# Side-chain swaps in a minibinder against a GajA/Old nuclease-like AAA domain

The target was a bacterial endonuclease GajA/Old nuclease/RecF-like AAA domain-containing protein, and the binder had 63 residues.

Target sequence: MKSIKKIKLHNFKRFETFMVEFDEELNLLIGDNEAGKSSLLSAIDIVLSGSRSKIETLGIESIFNIDVVEQFLLSSKKYENLPIVFIELYLNEQHNPDVNGKHNSENIICDGLRLCCEPNDDLGKEIKEILEQEESNFPFEYYTISFKTFSGDSYTGYRKFLKHILIDNSQINNEYATREYVKAMYTSNAKDGERHKHQNEYRKFKETFKSSVLNNINDRLVDYNFSVRNSHKANLETDLTLTENNINIENKGKKK

Starting binder: MTEEEFARLAVAAAARALARKGYNPEDFELDALILDEDTALVELYRPETGEYAVKQVKKEDVQ

Predicted starting complex, target first:
């Protein structure tokens, strides 16, 4: 990989509009790191890898800027105003025509890579139906992700030589510790009887989902039915999280 | 040079760049690292201020 010249982020995680040109010596950035691990290096890793599975592991909704999503939901919710997410890596000259072109937000001929997350136009009718509902429901599941070079060519695994992120685990980066904290907060705040009621209602909700949503698939099956799990790994207390300002605390950065 | 050696040298190069800018490298922690075959990206975090320092390190510059 040749040097990165510039990175541009649009509606990605904590960034609404962000651009950094890399200095030959050192870039010093000031920001609130409560979003968690380095969002900048995470963006670079995702685009360089060209790996859809990295985004799927994080959950597609986790790459969106929460404020942008919230503002859209408070607007007229028109389909043409649905936010997009993009990451663009502008590279020093690669001598490779496959990465050279104008497929970038600046419309300039140069070398680079672009990730774009945008509404799937093939599902436009379904998206519009969701947007017409009164409830706050963002159509994350109806978005598609593309990895394209600035020439406009799709790529998968721009897998030259990158492949490791060392994550400093000196602070609140332990996933199990965070889950234990969430569980403790719930159990200490739930009064006697509330936990049992919540568990019962959650199980009833799962059954309602099966009977009202999964019925079409299940009606086509002969000897089988899809159901929503009820187990020690898939119950209310394992499915709960805490959010602060609509951000999942499991996705927060280093503790200050 | 091994991948681990390159990582260590890249972090050291970022610390030296901090020092050249007038910062105390001991105030910073390694936050994240991306390694490629011939380039590394090092991110150092300063807990006291919330500042980040990012450096691209070429393998040829640290061998």
């Amino acid at each position: 990989m040749k040097s990165i010249k510039k990175i541009k982020l649009h509606n990605f995680k904590r960034f609404e509009t962000f651009m950094v040109e890399f200095d030959e010596e050192l870039n010093l950035l000031i920001g609130d790191n409560e979003a968690g691990k380095s969002s900048l290096l995470s963006a670079i890793d995702i685009v360089l890898s060209g790996s859809r599975s990295k985004i799927e592991t994080l959950g597609i909704e986790s790459i969106f800027n929460i404020d942008v999503v919230e503002q859209f939901l408070l607007s007229s919710k028109k389909y043409e105003n649905l936010p997009i997410v993009f990451i663009e890596l502008y590279l020093n000259e690669q001598h490779n025509p496959d990465v050279n072109g104008k497929h970038n937000s600046e419309n300039i001929i140069c070398d680079g890579l672009r990730l774009c997350c945008e509404p799937n136009d093939d599902l436009g009718k379904e998206i519009k139906e969701i947007l017409e509902q009164e409830e706050s429901n963002f159509p994350f599941e109806y978005y598609t992700i593309s990895f394209k070079t600035f020439s406009g060519d799709s790529y998968t695994g721009y897998r030259k030589f990158l492949k490791h992120i060392l994550i400093d685990n000196s602070q609140i980066n332990n996933e199990y510790a965070t889950r234990e904290y969430v569980k403790a907060m719930y159990t200490s705040n739930a009064k006697d009887g509330e936990r049992h009621k919540h568990q019962n209602e959650y199980r009833k909700f799962k059954e309602t989902f099966k009977s009202s949503v999964l019925n079409n698939i299940n009606d086509r099956l002969v000897d089988y039915n899809f159901s929503v799990r009820n187990s020690h790994k898939a119950n209310l207390e394992t499915d709960l999280t805490l959010t602060e300002n609509n951000i999942n605390i499991e996705n927060k950065g280093k503790k200050k | 040079m091994t991948e681990e050696e390159f990582a260590r040298l890249a972090v050291a190069a970022a610390a030296r760049a901090l020092a050249r800018k007038g910062y105390n490298p001991e105030d910073f922690e390694l936050d994240a690292l991306i390694l490629d075959e011939d380039t590394a990206l090092v991110e150092l975090y300063r807990p006291e201020t919330g500042e980040y320092a990012v450096k691209q390190v070429k393998k040829e510059d640290v061998q």

The starting binder's third strand paired with target N27 and L29, while its first helix covered target L26 and formed a salt bridge from R20 to target E25. Its first two strands faced target L41 and I44. All structures and outcomes here are model predictions, untested by experiment.

Each step was compared with the parent sequence, the best design up to that point. Swaps always refer to binder residues.

## Step 1: L33F + Q56K

Binder L33 only grazed target L41, H164 and I165; Q56 lay against target S3 and I4, hydrogen-bonding to the I4 backbone. The variant ranked far lower. No reliable binding pose emerged, so neither the added bulk nor the new charge could be singled out.

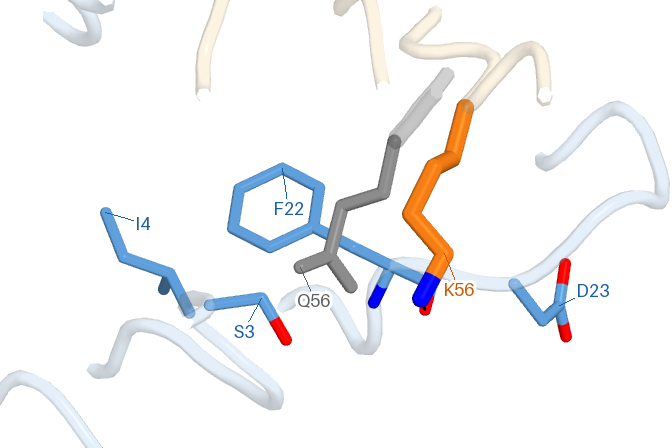
Q56K near target S3, I4 and F22, with the old side chain gray, the new one orange and target residues blue. Here and below, any dashes link polar atoms that lie close in one sampled model; a bond that most other predictions lack is treated as absent in the text.

## Step 2: I34Y + L35F

Binder I34 nestled among target L41, I44, D45 and L162, and L35 made a backbone hydrogen bond with target K163. The calculation strongly disfavored this pair and could not place the binder with confidence. Adjacent aromatic rings may have been too bulky for this strand.

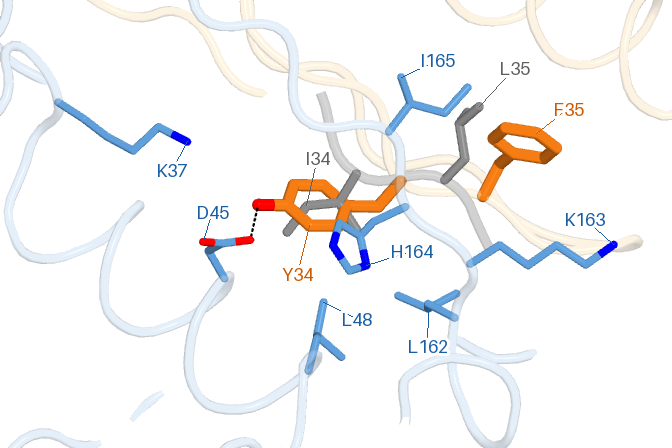
I34Y + L35F with target D45, L162, K163 and H164.

## Step 3: D36L + V54L

Binder D36 hydrogen-bonded to the backbone of target M1 and touched F161 and L162; V54 paired with the target N27 backbone. Predicted affinity rose, and both swaps entered the parent sequence.

Binder L36 now rested on target I4 and H164, while L54 kept the pairing and reached target F22 and L40. Binder L33 gained a backbone bond to target I167 as L35 lost its bond to K163. Added hydrophobic burial and rearranged strand pairing plausibly helped, though the swaps were not separated.

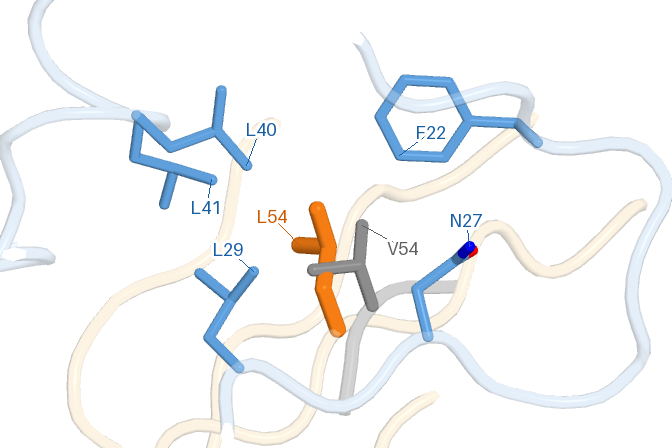
V54L among target F22, N27, L40 and L41.

## Step 4: K21Y + A32Y

Binder K21 leaned on target L26, and A32 on target L41. With tyrosines at both, the design was predicted to bind much more weakly. Y21 still covered target L26, whereas Y32 extended to target S38, L41 and D168, and binder I34 lost touch with target D45. Crowding at position 32 was one possible cause.

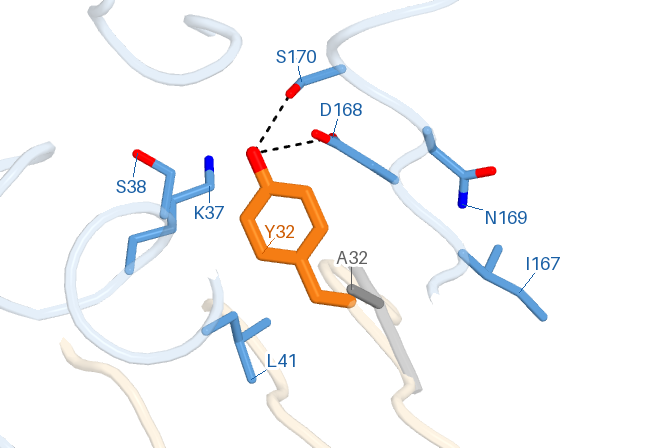
A32Y beside target S38, L41 and D168.

## Step 5: I34L

Binder I34 contacted target L41, I44, D45, H164 and L166. Its isomer leucine ranked higher and was carried forward.

L34 kept only target I44, H164 and L166, while binder E37 gained a hydrogen bond to the target K163 backbone and binder L41 met target L41. Since side-chain size was unchanged, moving the branch away from the backbone probably let this region fit better.

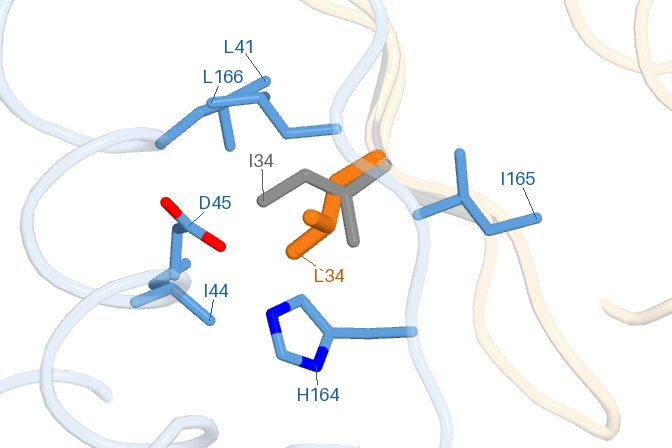
I34L among target L41, I44, H164 and L166.

## Step 6: F28W + L36D

Binder F28 brushed target L28, and L36 sat against target I4 and H164. Predicted affinity fell sharply. W28 remained marginal. D36 moved to target L162 and K163, bonding to the K163 backbone, and binder E37 lost that bond and its salt bridge to target K2. This fitted a preference for a nonpolar residue at 36, although the tryptophan may have contributed.

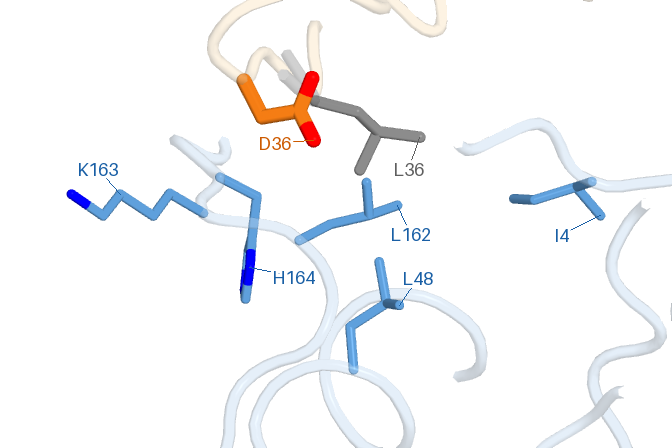
L36D near target I4, L162, K163 and H164.

## Step 7: A32I

In the parent sequence, binder A32 touched target D168. Isoleucine alone was strongly disfavored by the calculation. It also reached target S38 and L41, but binder E37 lost its bond to the target K163 backbone and L54 left target L40. Like tyrosine earlier, it seemed to need more room than the site offered.

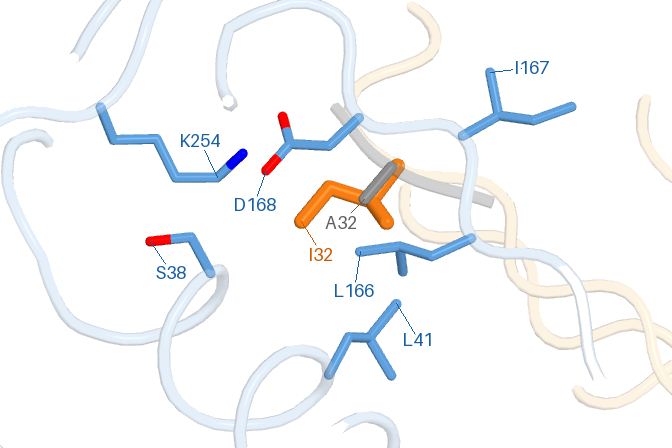
A32I next to target S38, L41 and D168.

## Step 8: Y52P + Q56I

Binder Y52 paired with the target L29 backbone and touched target K37 and S38; Q56 bonded to the target I4 backbone and contacted I4 and F22. This combination ranked lower.

P52 met only target A35, and I56 only target F22, while binder A17 and L18 came off target L26. Proline lacks a backbone NH and isoleucine a polar side chain, which could explain why both hydrogen bonds vanished.

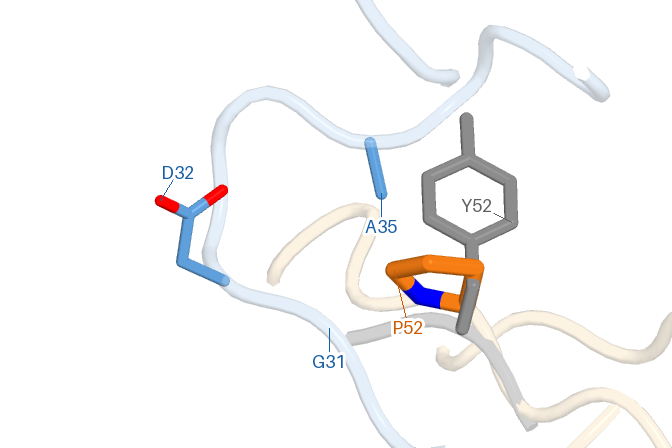
Y52P near target G31, D32 and A35, with the old binder overlaid on the new pose.

## Step 9: A53N

Binder A53 rested on target L26. The asparagine variant was predicted to bind more weakly. N53 contacted target L28 instead, and binder E37 lost its bond to the target K163 backbone. A larger, polar amide was probably a poor match for these leucines.

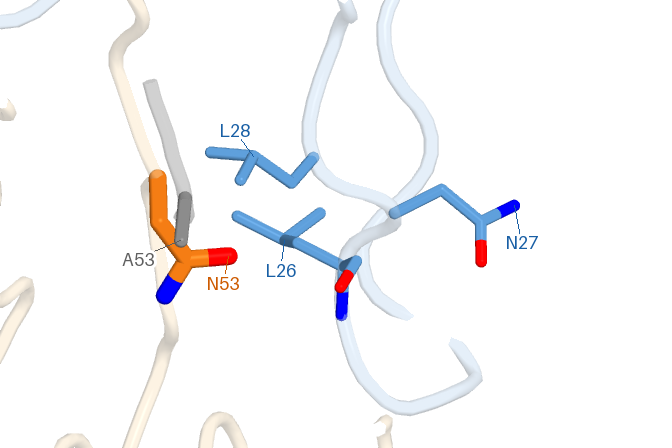
A53N with target L26, N27 and L28.

## Step 10: L35K + D38N

Binder L35 paired with the target I165 backbone and touched I167; D38 contacted target M1 and bonded to the K2 backbone. Predicted affinity dropped steeply.

The pose shifted. K35 formed a salt bridge with target D45 but lay near the like charge of target K54, and N38 kept only target M1. Binder L33 also lost its pairing with target I167. The salt bridge apparently could not repay the lost backbone bonds.

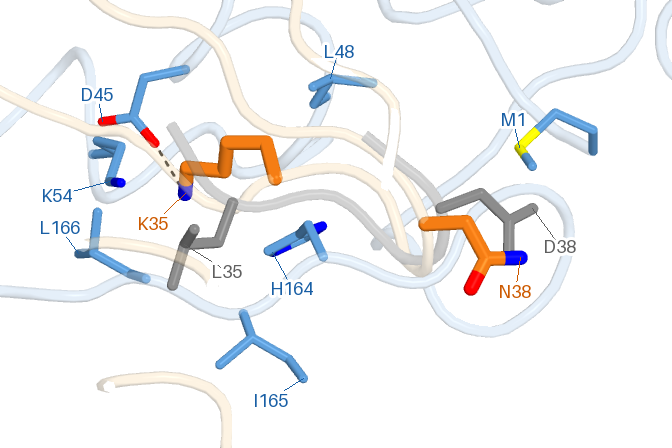
L35K + D38N with target M1, D45, K54 and I165, the old binder overlaid on the new pose.

## Step 11: Y45F + Y52M

Binder Y45 had no lasting target contact; Y52 paired with target L29 and touched K37 and S38. The calculation favored the pair, which joined the parent sequence.

F45 only skimmed target N33. M52 preserved the pairing and laid its side chain on target L29, and binder D31 gained a hydrogen bond to target S38. Either contact may have helped, but neither swap could be credited alone.

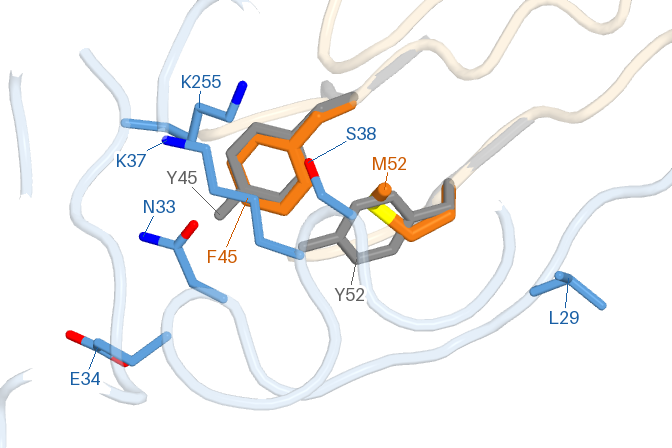
Y45F + Y52M around target L29, N33, K37 and S38.

## Step 12: L18Q + E51D

Binder L18 covered target L26, and E51 lightly touched target L29 and I30. The result ranked far below the parent sequence. D51 contacted target I30 and bonded to the G31 backbone, but Q18 left target L26, as did binder A17 and K21, and the salt bridge from binder R20 to target E25 broke. The helix had probably lost a hydrophobic anchor.

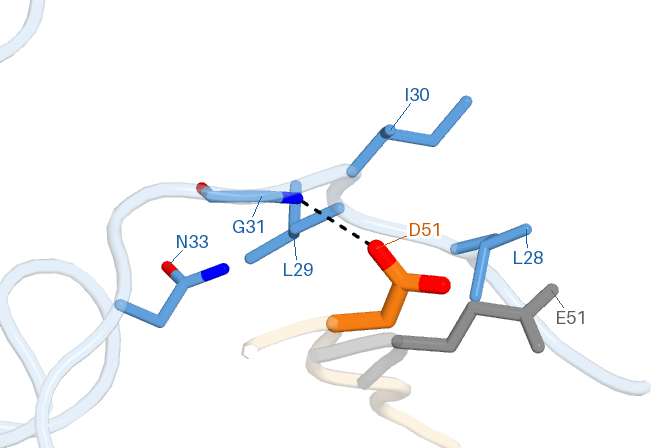
E51D beside target L29, I30 and G31.

## Step 13: M52Y + L54V

Binder M52 paired with and rested on target L29; L54 paired with target N27 and touched F22 and L40. Restoring both starting residues left predicted affinity about unchanged, so the parent sequence stayed.

Y52 and V54 paired one residue along, with target I30 and L28, and V54 still reached target F22 and L40. The strand seemed to tolerate either arrangement, which cautioned against attributing earlier gains to these positions alone.

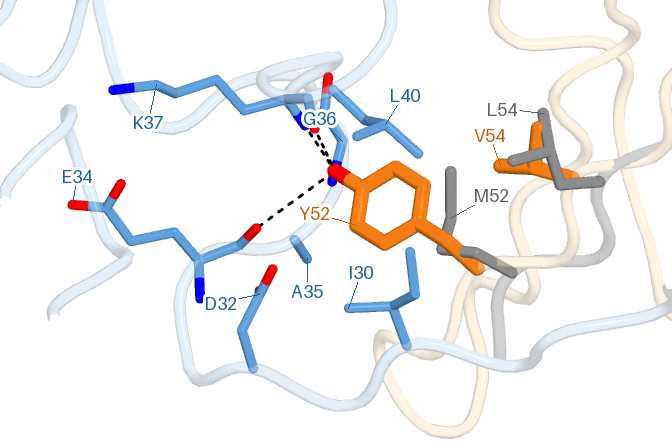
M52Y + L54V with target I30, G36 and L40.

## Step 14: E3Q + L41I

Binder E3 was barely in reach of target I165, and binder L41 lay against target F22 and L41. The variant ranked about level with the parent sequence and was not adopted. Both new residues kept the same partners, suggesting that a peripheral charge and the branching at 41 mattered little.

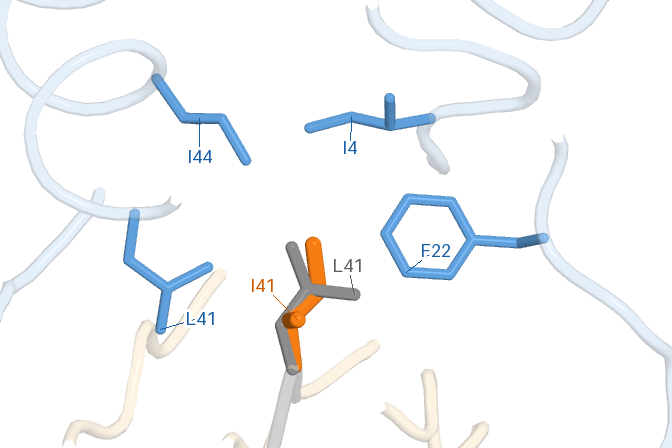
L41I facing target F22, L41 and I44.

## Step 15: G50S + Q56E

Binder G50 paired with the target G31 backbone; Q56 bonded to the target I4 backbone and touched F22. Much weaker binding was predicted. Both hydrogen bonds disappeared, leaving only glancing contacts. Serine may have hindered glycine's close approach, and glutamate cannot donate a side-chain hydrogen bond as glutamine does.

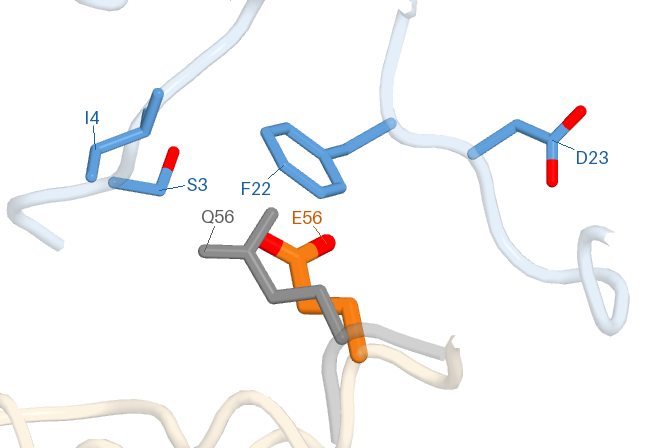
Q56E near target S3, I4 and F22.

## The best design

The design from step 11, carrying I34L + D36L + Y45F + Y52M + V54L, was the best overall. It ranked far higher than the start, with a confidently predicted interface.

Final binder: MTEEEFARLAVAAAARALARKGYNPEDFELDALLLLEDTALVELFRPETGEMALKQVKKEDVQ

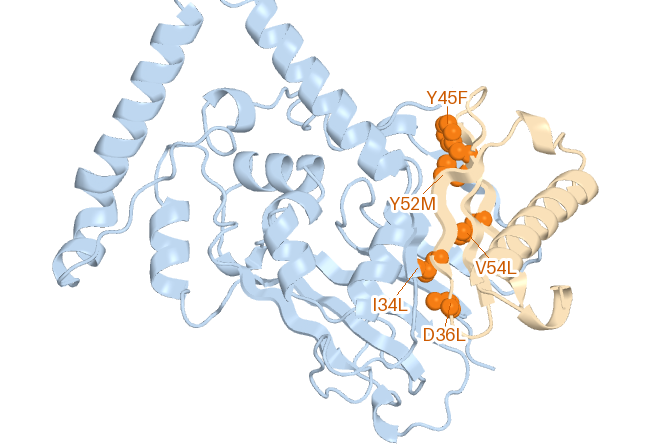
The final complex, with the target pale blue, the binder pale orange and side chains that differ from the start as orange spheres.

## What the predictions favor

The predictions favored backbone pairing along two target strands: binder 33 and 35 with target I167 and I165, and binder 50, 52 and 54 with target G31, L29 and N27.

Nonpolar side chains accompanied this pairing. Binder 34 preferred leucine to isoleucine against target I44, H164 and L166. Leucine also appeared to suit binder 36, by target I4, and binder 18, on target L26. Around target F22, binder 41 accepted leucine or isoleucine and 54 leucine or valine, while 52 took methionine or tyrosine. The better-ranked designs also kept polar links from binder R20 to target E25, E37 to target K2 and K163, and Q56 to target I4.

Single swaps argued for keeping alanine at binder 32 and 53. Paired swaps, with less certain blame, argued against aromatics at 33 to 35, charge at 35 or 36, proline at 52, and replacing L18, G50 or Q56. Extra contacts were best avoided when they came at the cost of backbone hydrogen bonds.